Interviewer: The target is the divalent-cation tolerance protein CutA from Pseudomonadota: MKNNAERCWVAYSTVDSHGRATALAHRLVDEQLVACVNIVGPVESVYRWQGKVEQTKEWMLMMKCSESQCEELKRALPRLHGYEVPELILLPIADGHVPYLDWIAASGKGAGA

The starting binder is a nanobody: QVQLQESGGGLVQPGGSLRLSCAASGFTFSKYAMSWVRQAPGEGREWVSSITKDEDYTYYADSVKGRFTIARDNVKNTLYLLMDSLKSDDTAVYYCARGGIIRGHPSSWGQGTQVTVSS

How does it sit on CutA?

Designer: The model cannot place it with confidence. All the structures and binding changes here are computed predictions, with no laboratory measurement behind them. Residues are numbered sequentially along each chain, not by an antibody scheme, and each variant is compared with the parent sequence, the best design up to that point.

Interviewer: What does Y57->F do in the binder's CDR2 loop?

Designer: Predicted binding stays about the same, so Y57 remains. The substitution removes a hydroxyl and keeps the ring, but neither version has a reliable pose from which to read contacts.

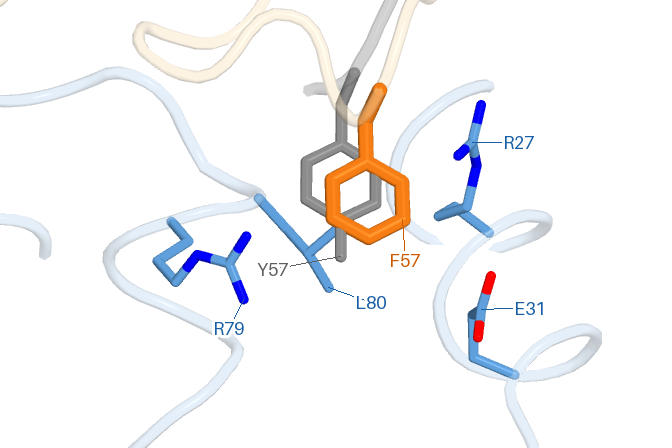
Y57->F, with the old side chain gray, the new one orange, and target residues including R27, R79 and L80 blue. In every panel, a dashed line is a polar contact in that particular model; the description keeps to bonds found in a majority of the models.

Interviewer: And Y59->A, in the same loop?

Designer: That is predicted to weaken binding. An aromatic side chain shrinks to a methyl group, though with the placement still uncertain, no particular contact explains the loss.

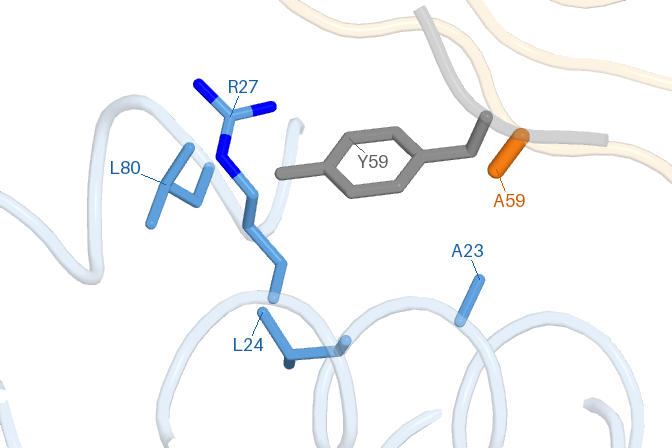
Y59->A with target residues A23, L24, R27 and L80.

Interviewer: What about R103->H in CDR3?

Designer: It is expected to enhance affinity greatly, and this variant becomes the parent sequence. A well-defined pose emerges, with H103 against the target's S45, Y47 and E58. It hydrogen-bonds to E58 and, through its backbone, to target T56. A compact polar ring seems to fit these strands better than long, flexible arginine.

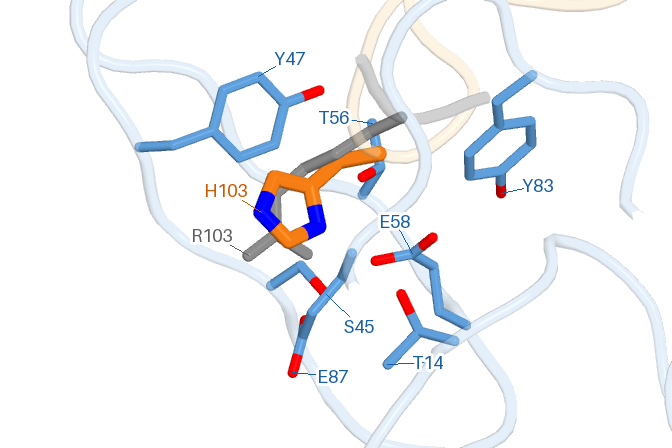
R103->H with target residues S45, Y47, T56 and E58.

Interviewer: How does Y59->E fare on that background?

Designer: Binding is predicted to weaken sharply. Y59 lies against the target's helical A23 and R27 and hydrogen-bonds to the backbone of its L80. Glutamate still touches A23 and forms a salt bridge with R27, but the L80 bond goes. Binder Y57, T58 and I102 also lose contacts with target R79, R27 and V85, respectively. The charge pair apparently cannot make up for all that.

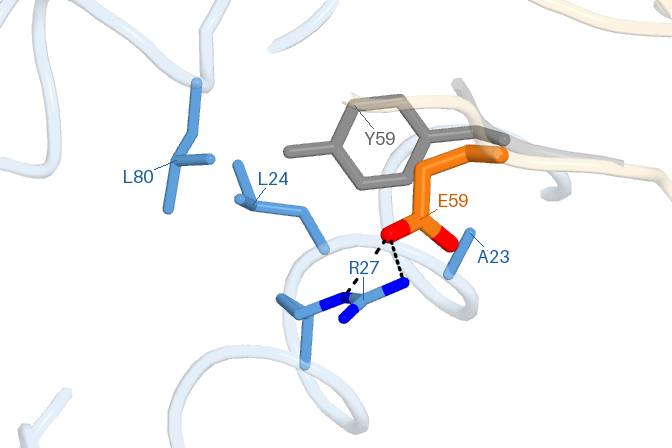
Y59->E with target residues A23, R27 and L80.

Interviewer: What happens with G99->I in CDR3?

Designer: This substitution is predicted to strengthen binding and is carried forward. Glycine only grazes target G82, whereas isoleucine rests against R20, G82 and Y83. The added packing probably outweighs the loss of a backbone hydrogen bond between binder G100 and target E84.

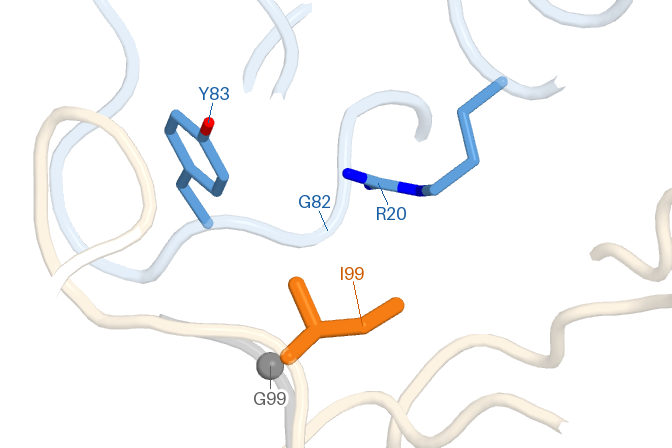
G99->I with target residues R20, G82 and Y83.

Interviewer: And A33->N in CDR1?

Designer: It is expected to reduce affinity substantially. Alanine sits against target G82; asparagine keeps that contact and adds a hydrogen bond to its backbone. The contacts alone don't explain the drop, though stripping water from an amide can cost more than a new bond repays.

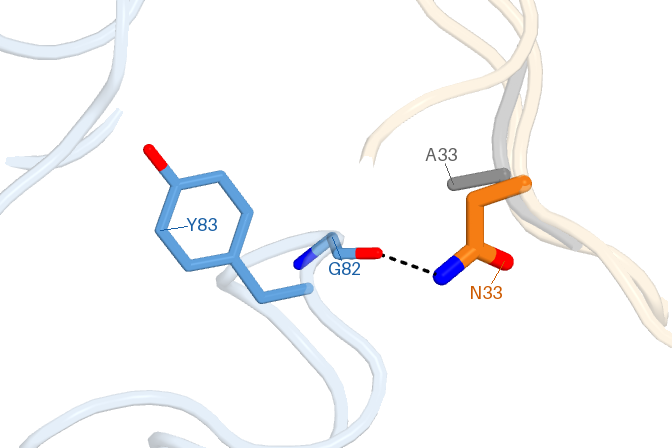
A33->N with target residues G82 and Y83.

Interviewer: What does A33->Y do there?

Designer: Tyrosine is predicted to weaken binding, so A33 stays. It touches target R20, H81 and G82 and hydrogen-bonds to R20, while binder Y32 gains contact with target E84 and binder Y57 with target R27. However, the binder's I99 comes away from G82. Both substitutions suggest that a small side chain fits best beside this target loop.

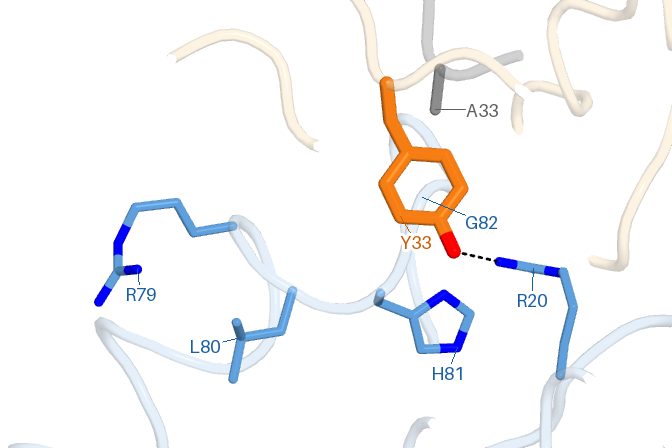
A33->Y with target residues R20, H81 and G82.

Interviewer: How about G104->S in CDR3?

Designer: The model expects reduced affinity. Serine preserves the backbone hydrogen bond to target Y83 and adds contact with D16, and binder H105 gains a hydrogen bond to target E54. But binder H103 loses touch with target S45, hinting that even a small side chain disturbs its neighbour.

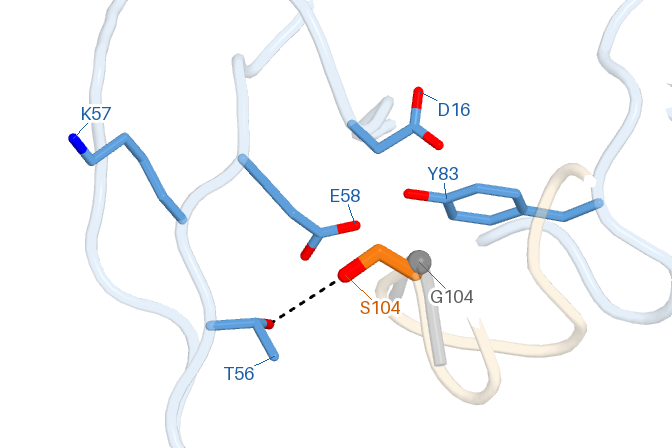
G104->S with target residues D16, T56 and Y83.

Interviewer: Back in CDR2, what comes of Y59->K?

Designer: Much weaker binding is predicted. Where tyrosine engages target A23, R27 and L80, lysine leaves the nanobody without a dependable pose. Repulsion from R27 might contribute, but alanine and glutamate also do poorly, so the missing tyrosine is the likelier common cause.

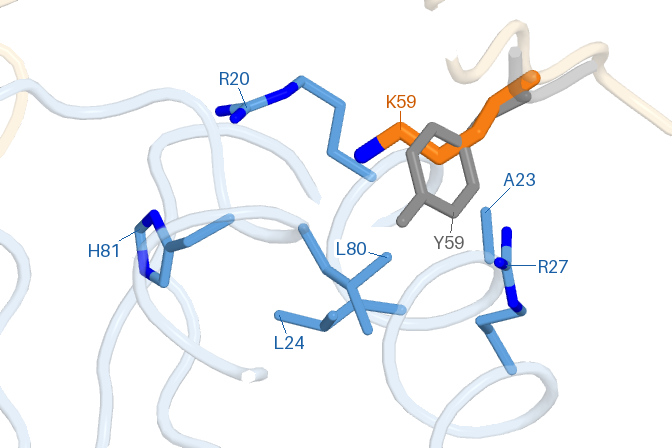
Y59->K with target residues R20, A23, R27 and L80.

Interviewer: And P106->K in CDR3?

Designer: It is expected to reduce affinity. Neither residue has a lasting contact with CutA, and binder H105 even gains a hydrogen bond to target E54, so the contacts offer no explanation. Proline may help hold the loop's shape.

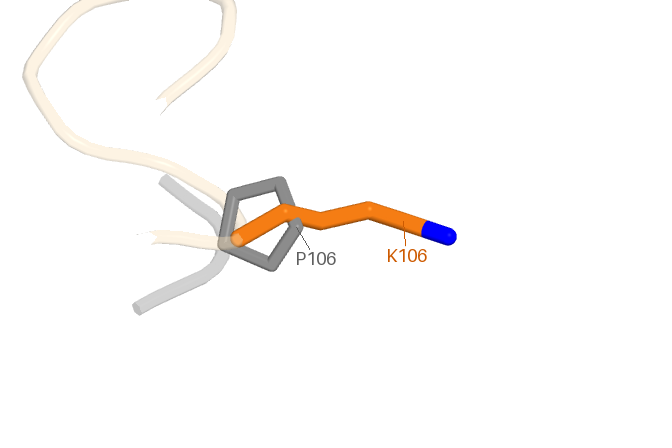
P106->K, with no target residue near enough to be drawn.

Interviewer: What is the effect of G104->L?

Designer: Leucine is predicted to weaken binding severely. It only brushes target W49, and the backbone bond to Y83 disappears. Binder H103 loses its contact with target S45 and its bond to T56, while binder H105 parts from target E54. Taken with serine, this suggests that the loop needs glycine's small size or backbone freedom here.

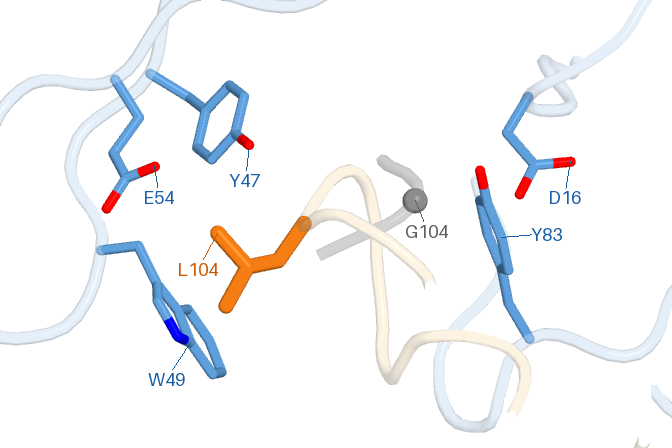
G104->L with target residues W49, E54 and Y83.

Interviewer: What about Y32->I in CDR1?

Designer: Expected affinity is essentially unchanged, and the parent sequence keeps Y32. Neither side chain touches the target consistently, which may be why the exchange matters little.

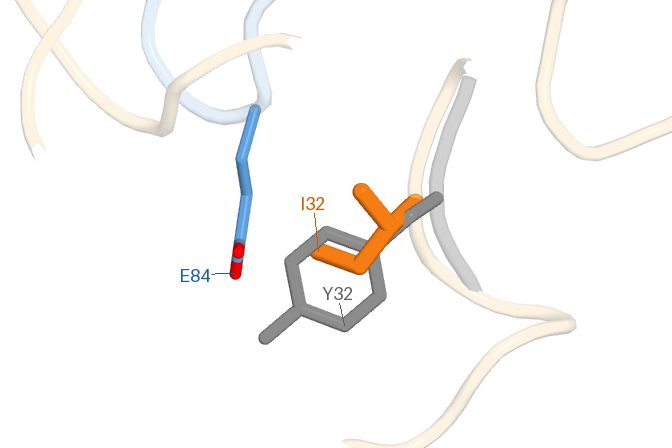
Y32->I with target residue E84.

Interviewer: How does H105->S in CDR3 compare?

Designer: Predicted binding holds about level, so H105 is retained. Histidine lies against target Y47, W49 and E54. Serine gives up E54 but still meets both aromatic residues and hydrogen-bonds to Y47, as does the backbone of binder H103. The gains and losses plausibly cancel.

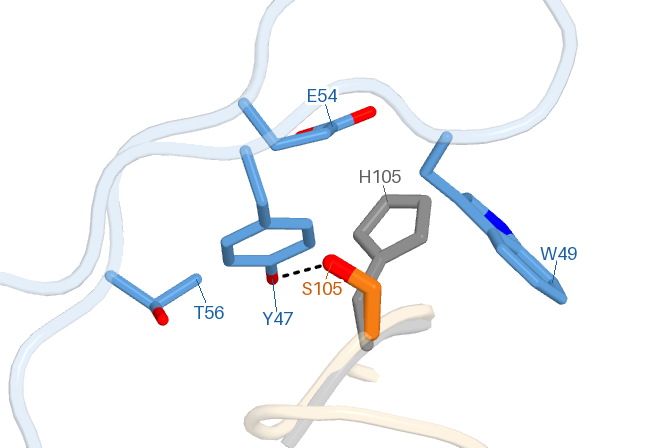
H105->S with target residues Y47, W49 and E54.

Interviewer: And G100->I, earlier in that loop?

Designer: That is expected to reduce affinity sharply. Glycine just skims target G82, Y83 and E84, and with isoleucine the model no longer settles on a pose. A branched side chain may crowd the loop or prevent a bend that glycine allows.

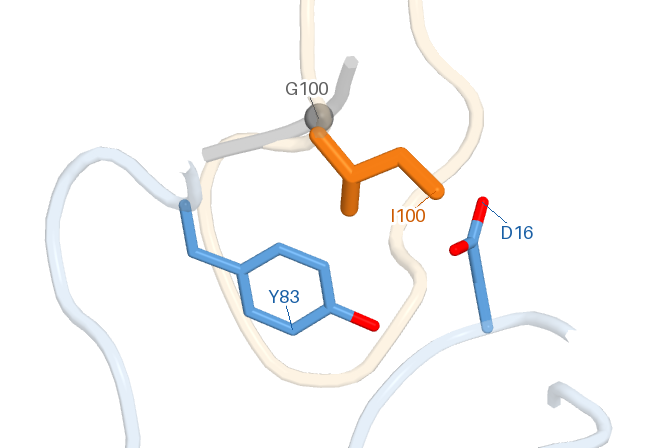
G100->I with target residues D16 and Y83.

Interviewer: What does the reversal H103->R do with I99 in place?

Designer: It is predicted to weaken binding greatly. Arginine forms salt bridges with target E58 and E87, but gives up histidine's packing against S45 and Y47 and the backbone bond to T56. Binder I99 and H105 also lose hold of target G82 and E54, respectively. Fit appears to matter more here than complementary charge.

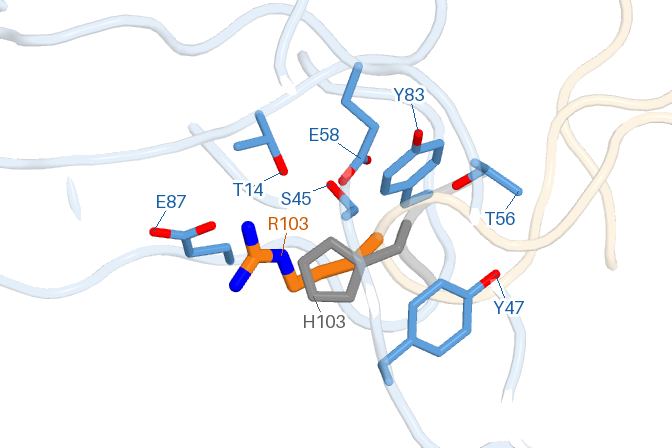
H103->R with target residues S45, Y47, E58 and E87.

Interviewer: What about its neighbour, with I102->F?

Designer: No real change in affinity is expected, and I102 stays. Isoleucine nestles against target W49 and V85; phenylalanine keeps both and also reaches Y47. Either hydrophobic side chain seems adequate for this patch.

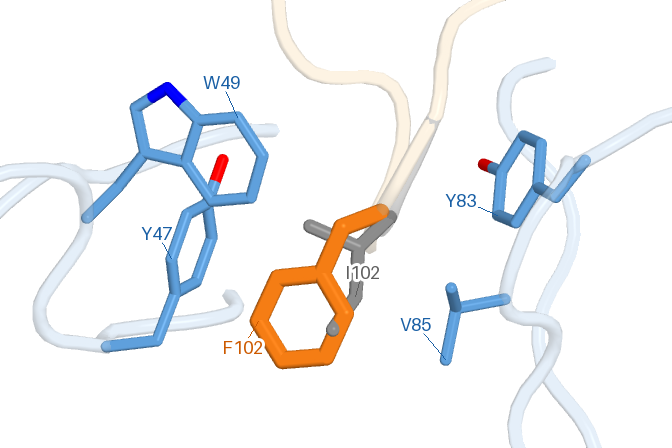
I102->F with target residues Y47, W49 and V85.

Interviewer: How does H103->W fare?

Designer: The prediction is far weaker binding. Tryptophan holds none of histidine's contacts with target S45, Y47, T56 and E58, and binder H105 separates from target Y47 and E54. The larger ring probably cannot fit where histidine sits.

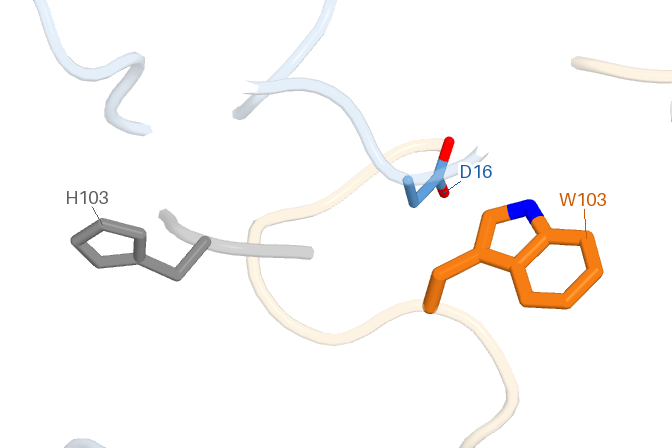
H103->W, with the old binder laid onto the new pose and target residue D16 drawn.

Interviewer: And T52->M in CDR2?

Designer: Methionine is expected to enhance affinity, and it joins the parent sequence. Threonine makes only glancing contact with target R79 and L80, while methionine settles against G82. Its longer, flexible, nonpolar side chain likely reaches a surface that threonine cannot cover.

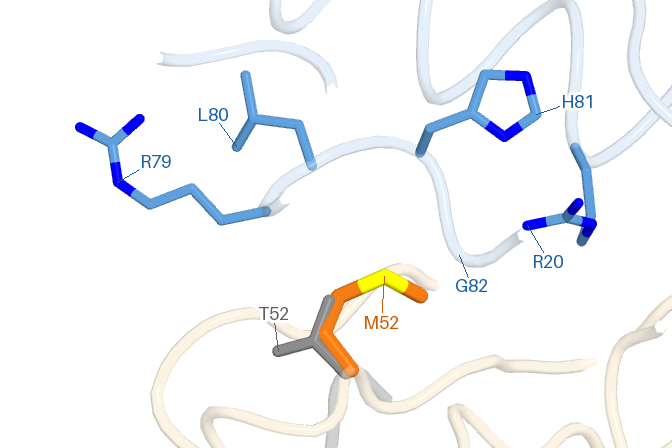
T52->M with target residues R79, L80 and G82.

Interviewer: Which design ranks highest overall?

Designer: The one carrying T52->M + G99->I + R103->H. It has a confidently modelled interface and is predicted to bind far more strongly than the start. Its sequence is: QVQLQESGGGLVQPGGSLRLSCAASGFTFSKYAMSWVRQAPGEGREWVSSIMKDEDYTYYADSVKGRFTIARDNVKNTLYLLMDSLKSDDTAVYYCARIGIIHGHPSSWGQGTQVTVSS

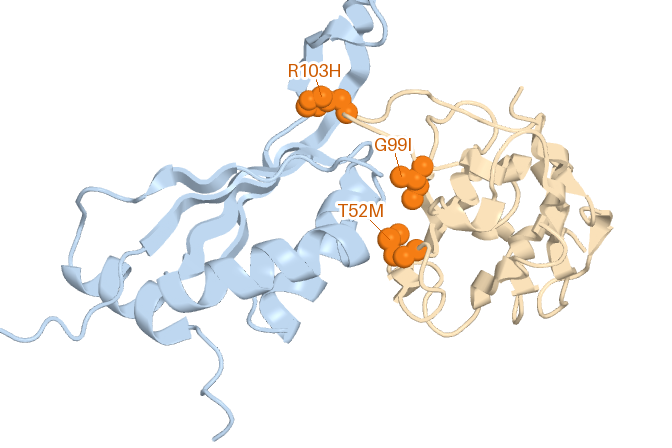
The whole final complex, with the target pale blue, the binder pale orange and the side chains that differ from the start as orange spheres.

Interviewer: So what does this target want from a binder?

Designer: The predictions favor a CDR3 that fits closely against the target's strands and its loop from G82 to V85. Binder H103 is central, a compact ring that both packs and hydrogen-bonds. Hydrophobic side chains support it: binder I99 meets target R20, G82 and Y83, and isoleucine or phenylalanine at 102 covers target W49 and V85. Binder I101 also touches W49 and pairs its backbone with that of target E84 and V85. Position 105 accepts histidine or serine beside the target's aromatic residues.

Along the target's helices, the predictions favor tyrosine at binder position 59, accompanied by contacts from the binder's Y57, T58 backbone and framework W47. Beside target G82, they favor methionine at binder position 52 and a small alanine at 33.

They argue against replacing the binder's G100, G104 or P106, enlarging A33, putting arginine or tryptophan at 103, or trading Y59 for a small or charged residue. An extra salt bridge or hydrogen bond is a poor guide to predicted affinity when it comes at the expense of the surrounding fit.